# Side-chain changes in a minibinder designed against NudJ

The target is the phosphatase NudJ from Pasteurellaceae.

Target sequence: MFKPNVTMACVVHCKGKFLFVEEIEYGKRTLNQPAGHLEQGETLLEGASRELFEETGIRAEMASLVKIYQWQAPQTQTEYLRFLFAVELEEWLEPNPQDADITQALWLSEAEFQHYIQQEGQCERSPLVVQSLKDYLSGERYPLSLLNAFEWKQSEANNAAI

Starting binder sequence: VEIEIKDDGDIERLFAALDEYRRNRGELIRLRFRGVSDRIAYRHYKLIRRNFGAKARALFKKYMAKVRAGEMTMEQAVERSLEEIQNQ

A model of the two together, with the target as the first chain:
């Protein structure tokens, strides 16, 4: 049965810097926005906030939706829907990653991010990391009300059948 | 069904078993690691979490405290988490 992977990611911005998480993948240090898979029984917003906390230790609300990406990883043929959110912070918070896969979390300017990914043995996790930052910087924003976590209660479904 | 994990390539067998379990309330899944790294065990646990949500996360928190305390290995934590969550 085909079931695409749903992921949530967020561009976390504060005073011209962006929060990235570092993970070792295929022997390289890789950066991504805080991101992860949707889990059974949670909404997109709940999943986004959970991944942000797990990977950075930061508790914050999504401010807006930046973009939705449909893509396929060529290495695995895995198909994804990536929901990219924005988080706007007034103060830099010290990150404290909870996820064992995260080696560190880093506050980087766009220039510092570009410098990081140009170093030997270092790169972005995927082309979407660069694209996500570009789309955020373009000013593209959508209201969270675009996303509806609709609840169809069993009592309503039973009434419709009768 | 018992699934033996010897390396990262065996993860697809767990994926298929979890999909069948959800669909048909199928045969209980028993996971057995055979000397894998903590990273490989953790990746399998993240797949379990994706399929069981908050229940799996609660069990993970409990068992990871034991792993950090040296009372349990990562392999054991993952094996027991899957067993326990299917019996809830």
């Amino acid at each position: 049965m085909f079931k695409p992977n749903v992921t949530m990611a967020c561009v976390v911005h504060c005073k011209g810097k962006f929060l990235f998480v570092e993970e070792i993948e295929y022997g390289k240090r890789t950066l991504n926005q805080p991101a992860g898979h949707l889990e059974q029984g949670e909404t997109l917003l709940e999943g986004a906030s959970r991944e942000l906390f797990e990977e950075t230790g930061i508790r914050a609300e999504m401010a807006s939706l930046v973009k939705i990406y449909q893509w396929q990883a060529p290495q695995t043929q895995t198909e994804y829907l990536r929901f990219l959110f924005a988080v706007e912070l007034e103060e830099w918070l010290e990150p404290n990653p909870q996820d064992a896969d995260i080696t560190q979390a880093l506050w980087l300017s766009e220039a510092e991010f570009q410098h990081y990914i140009q170093q030997e043995g270092q790169c972005e996790r995927s082309p979407l990391v660069v694209q996500s930052l570009k789309d955020y910087l373009s000013g593209e924003r959508y209201p969270l009300s675009l996303l509806n976590a609709f609840e169809w209660k069993q009592s309503e479904a039973n009434n419709a059948a009768i | 069904v018992e699934i033996e994990i010897k390396d990262d390539g065996d993860i697809e067998r767990l994926f298929a078993a979890l999909d069948e379990y959800r669909r048909n309330r199928g045969e209980l899944i028993r996971l057995r690691f055979r000397g894998v790294s903590d990273r490989i065990a953790y990746r399998h646990y993240k797949l379990i979490r994706r399929n069981f949500g908050a229940k799996a996360r609660a069990l993970f928190k409990k068992y990871m405290a034991k792993v950090r305390a040296g009372e349990m290995t990562m392999e054991q934590a993952v094996e027991r988490s899957l067993e326990e969550i299917q019996n809830q």

Nothing here was tested at the bench: all structures and binding outcomes are computed.

Round 1. The change R50A is computed to be unfavorable. In the parent, here the starting design, Arg50 of the binder's second helix hydrogen-bonds to target His37 and lies against it, while its backbone bonds to that of target Gln40. With alanine, the model finds no reliable placement for the binder. A methyl group probably cannot replace the reach and hydrogen bonding of arginine.

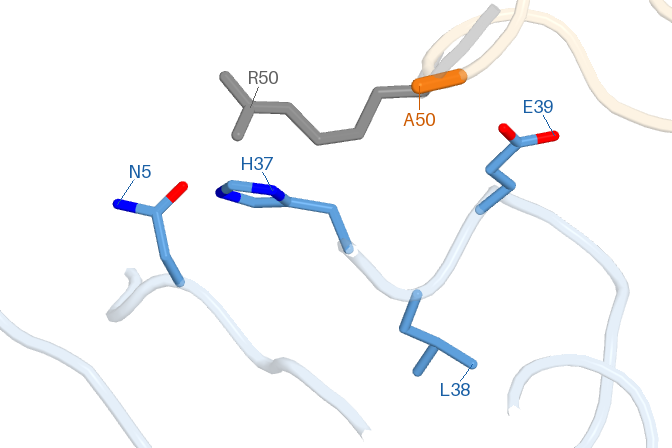
R50A near target Asn5, His37, Leu38 and Glu39, with the old side chain in gray, the new one in orange and target residues in blue. Each close-up shows one of several predicted models, with close polar atoms joined by dashes; the text goes by what most predictions agree on, which may be fewer bonds.

Round 2. With Y42M and R50H together, predicted binding is much weaker. Binder Tyr42, also in helix 2, hydrogen-bonds to target Asp99 and rests on the loop from Asp99 to Asp101. Methionine lacks its hydroxyl, and histidine is shorter than Arg50 and usually uncharged. The variant's position on the target is uncertain, and either change could be responsible.

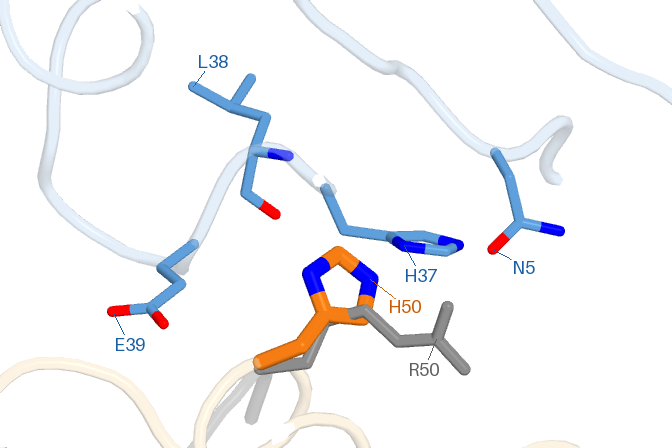
R50H with target Asn5, His37, Leu38 and Glu39.

Round 3. Predicted affinity falls sharply with R49K and R57N. Binder Arg49, in helix 2, forms salt bridges with target Glu39 and Glu54, while binder Arg57, in helix 3, pairs with target Glu39 and Glu42. Lysine keeps the charge but loses the broad guanidinium group, and asparagine is short and neutral. No dependable complex emerges, plausibly because the hold on this acidic patch is loosened.

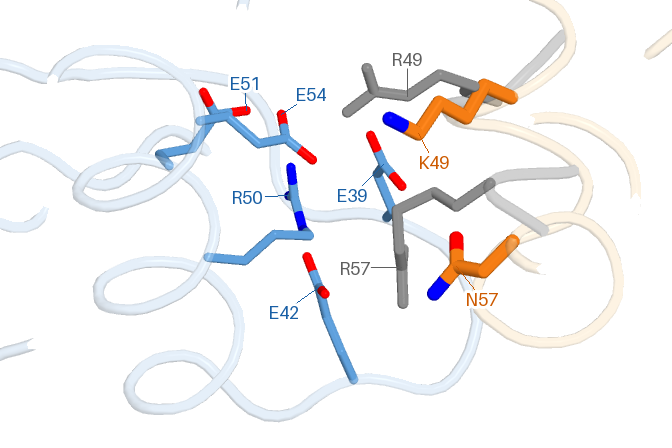
R57N and R49K, laid onto the parent's pose, with target Glu39, Glu42, Arg50, Glu51 and Glu54.

Round 4. Y42R is computed to be favorable, and the variant becomes the parent. The binder gives up the tyrosine's hydrogen bond to target Asp99, but Arg42 still rests on target Ala100 and adds a salt bridge to Asp101. A long, positive side chain appears to suit this acidic loop better than a neutral ring.

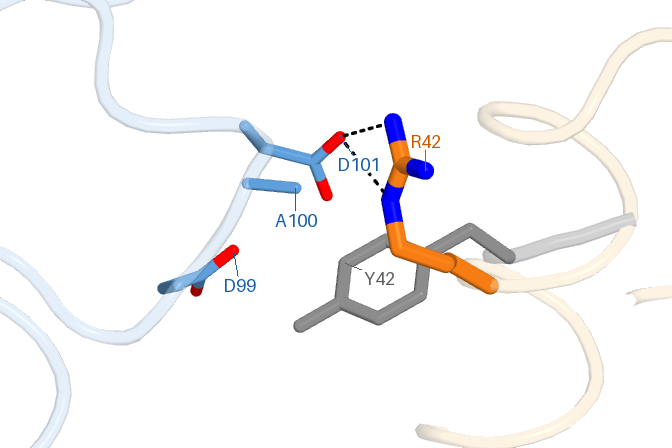
Y42R beside target Asp99, Ala100 and Asp101.

Round 5. R22H with R57H makes predicted binding far weaker. Binder Arg22, in helix 1, only grazes target Gln40, whereas Arg57 bridges target Glu39 and Glu42 and leans on the target's Arg50. The model cannot settle on a bound arrangement. Losing the salt bridges at position 57 is the likelier cause, although the two changes are not separated.

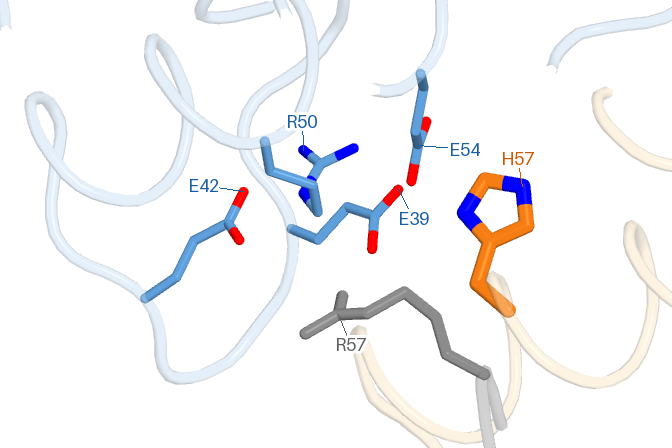
R57H, placed in the parent's pose, with target Glu39, Glu42, Arg50 and Glu54.

Round 6. Predicted affinity rises with Y21F and I85V, and both are carried forward. Binder positions 21, in helix 1, and 85, in helix 4, make no persistent contact with the target before or after. Their contacts therefore do not explain the gain. Removing a hydroxyl and a methylene might adjust the binder's own packing, but neither change can be credited individually.

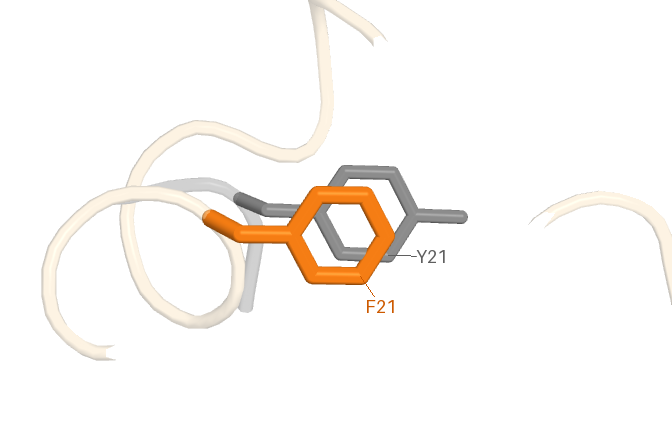
Y21F, with no target residue near enough to be drawn.

Round 7. The pair R22I and F52I is computed to be strongly unfavorable. Binder Arg22 and Phe52, the latter in helix 2, each brush target Gln40 in the parent, and the variant has no well-defined binding position. Such light contacts hardly account for the loss. Two beta-branched side chains may instead disturb the helices that present the binding residues.

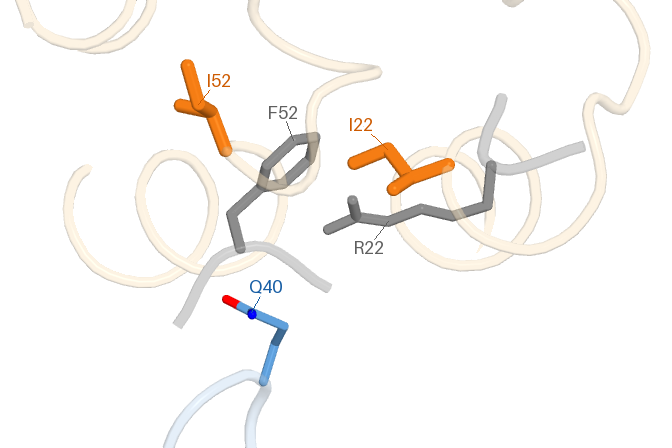
R22I and F52I, overlaid on the parent's pose, near target Gln40.

Round 8. N51Y alone gives much weaker predicted binding. Position 51, in the binder's second helix, makes only glancing contact with target Gln40 as either asparagine or tyrosine. Further along the interface, however, binder Lys46 loses its salt bridge to target Asp99. The bulky ring may shift how the helix sits while gaining nothing locally.

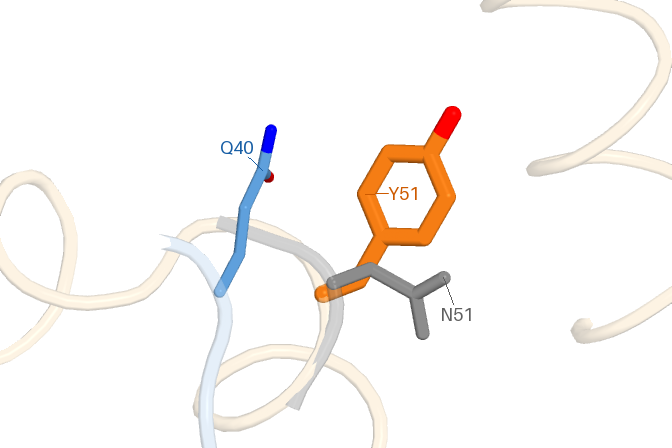
N51Y next to target Gln40.

Round 9. When G35N is combined with K46R, predicted affinity falls steeply. Binder Gly35 lies in a loop with no lasting target contact, while Lys46, in helix 2, pairs with both Asp99 and Asp101 of the target. The variant cannot be placed with confidence. Arginine keeps the charge but may fit these two carboxylates poorly, or the binder's loop may depend on the flexibility of glycine.

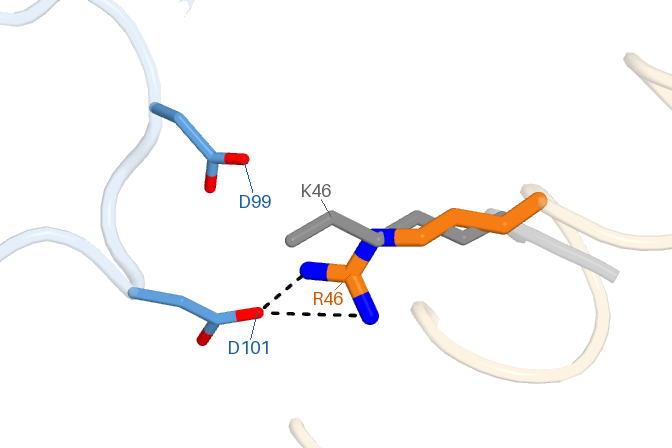
K46R with target Asp99 and Asp101.

Round 10. K46R together with R50I is computed to be highly unfavorable. In this parent, binder Arg50 hydrogen-bonds to target Asn5 as well as His37, which an isoleucine side chain cannot do. The bridges from binder Lys46 to target Asp99 and Asp101 are also at stake, and no convincing complex is found. K46R again has a companion change, so its own cost remains unknown.

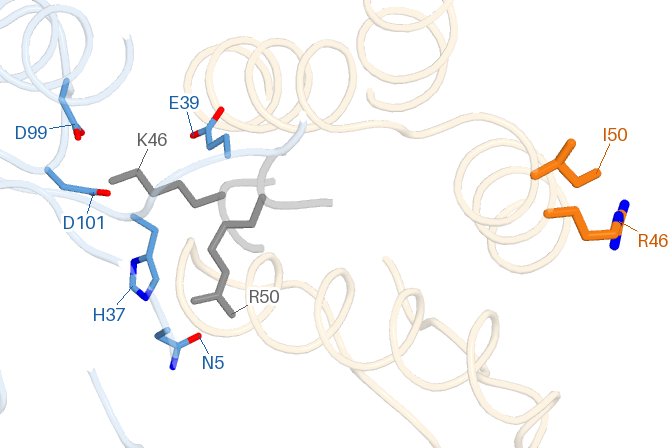
R50I and K46R, set onto the parent's pose, with target Asn5, His37, Glu39, Asp99 and Asp101.

Round 11. R39K leaves predicted binding essentially unchanged, and the parent is kept. Binder Arg39, in helix 2, forms a salt bridge with target Glu25. Lysine trades this for light contacts with target Glu23, Ile24, Glu25 and Asp101. That particular bridge seems dispensable, perhaps because a positive charge remains near several acidic groups.

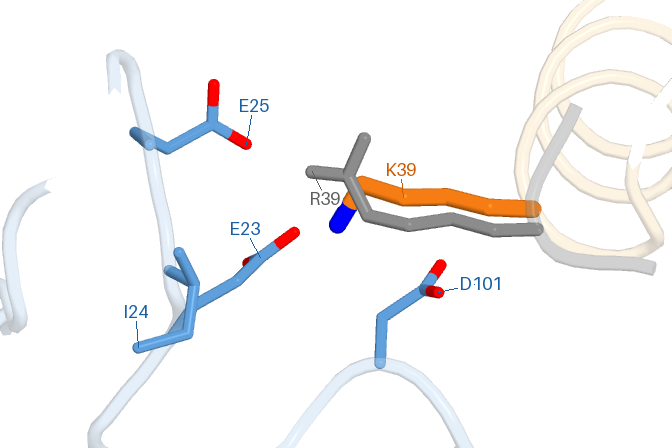
R39K among target Glu23, Ile24, Glu25 and Asp101.

Round 12. With R22I and R57Q, predicted affinity falls a long way. Binder Arg22 has only its marginal contact with target Gln40, but Arg57 pairs with target Glu39 and lies against the target's Arg50. Neutral glutamine cannot form that salt bridge, and the binding position becomes uncertain. R22I also featured in the loss of round 7, so position 57 need not be the sole cause.

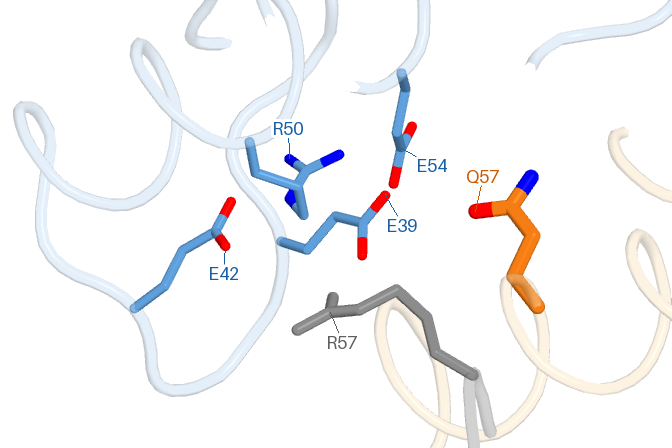
R57Q, superimposed on the parent's pose, with target Glu39, Glu42, Arg50 and Glu54.

Round 13. Predicted binding is far weaker with N51D and A54S. Binder Asn51 and Ala54, the latter in helix 3, both just reach target Gln40, and the variant yields no trustworthy complex. Aspartate may be repelled by the acidic residues around Gln40, and serine favors a helix less than alanine does. The sparse contacts do not distinguish these explanations.

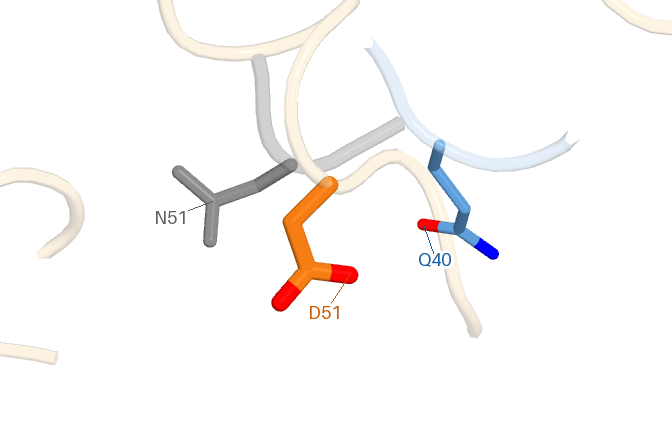
N51D beside target Gln40.

Round 14. R39S is computed to be very unfavorable. Serine removes the salt bridge between binder Arg39 and target Glu25, and the model no longer docks the binder reliably. Since lysine is tolerated without that bridge, the position probably needs positive charge, length or both.

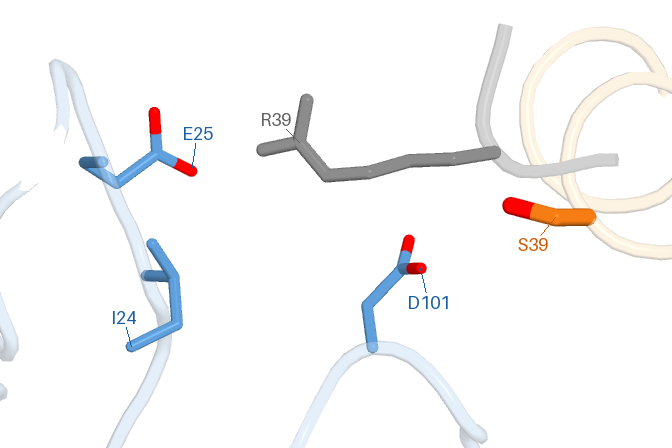
R39S with target Ile24, Glu25 and Asp101.

Round 15. Predicted affinity falls with R50Q. The binder's new glutamine still lies against target His37 and keeps the backbone bond to target Gln40, but the hydrogen bonds to Asn5 and His37 are gone. Together with the alanine result, this suggests that packing preserves the placement while arginine's charged, hydrogen-bonding tip adds something more.

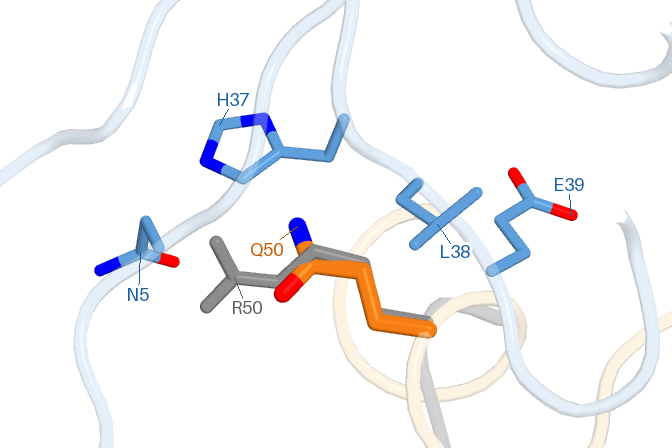
R50Q with target Asn5, His37, Leu38 and Glu39.

Round 16. F15E with R39K gives stronger predicted binding, and both changes are kept. Binder Lys39 now hydrogen-bonds to the backbone of target Ile24, replacing the arginine's bridge to Glu25. Position 15, in the binder's first helix, has no stable target contact as either residue. R39K alone made little difference in this same parent, so the gain appears to require F15E, by itself or in combination, through a route the contacts do not reveal.

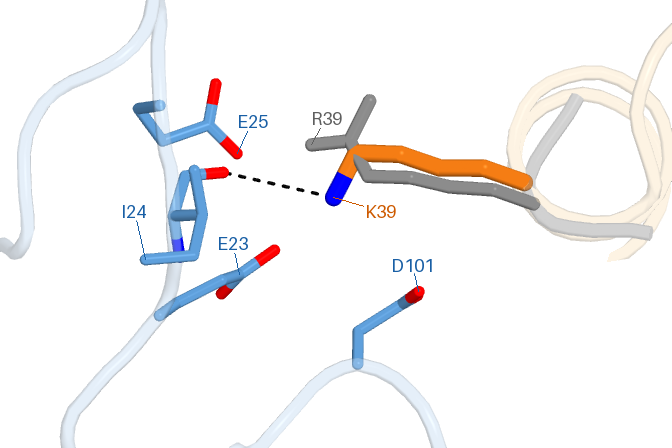
R39K with target Glu23, Ile24, Glu25 and Asp101.

The variant from round 16 is the best overall, carrying F15E, Y21F, R39K, Y42R and I85V. Its predicted binding is much stronger than that of the starting design, and its interface is modelled with confidence.

Final binder sequence: VEIEIKDDGDIERLEAALDEFRRNRGELIRLRFRGVSDKIARRHYKLIRRNFGAKARALFKKYMAKVRAGEMTMEQAVERSLEEVQNQ

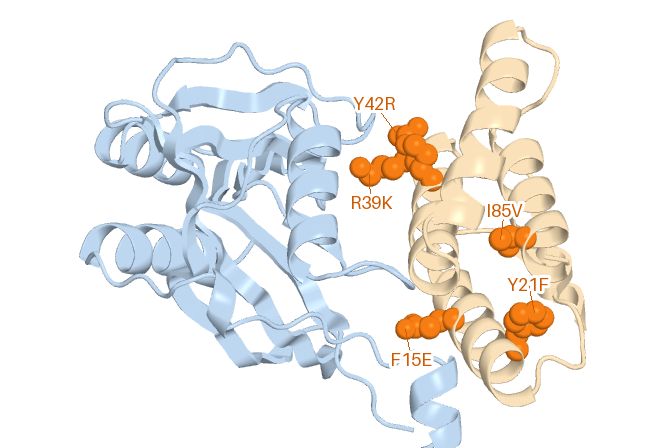
The final complex, with the target in pale blue, the binder in pale orange and side chains that differ from the start as orange spheres.

For this largely acidic face of NudJ, the predictions favor long, positive side chains along the binder's second helix and at position 57 of its third. Binder position 39 takes lysine or arginine near target Ile24 and Glu25. Binder Arg42 and Lys46 engage the target loop from Asp99 to Asp101, with arginine preferred over tyrosine at 42. Binder Arg50 rests on target His37 and makes a backbone bond to Gln40, although its side-chain hydrogen bonds are not retained in the final model. Binder Arg49 pairs with target Glu39 and Glu54, and binder Arg57 with Glu39, despite the like charge of the target's nearby Arg50.

The predictions argue against serine at binder position 39, alanine or glutamine at 50, and tyrosine at 51. They also discourage replacing Lys46, Arg49 or Arg57, though that evidence comes only from paired changes. Positions with little or no target contact cannot be assumed neutral, since changes there accompany both gains and large losses in predicted affinity.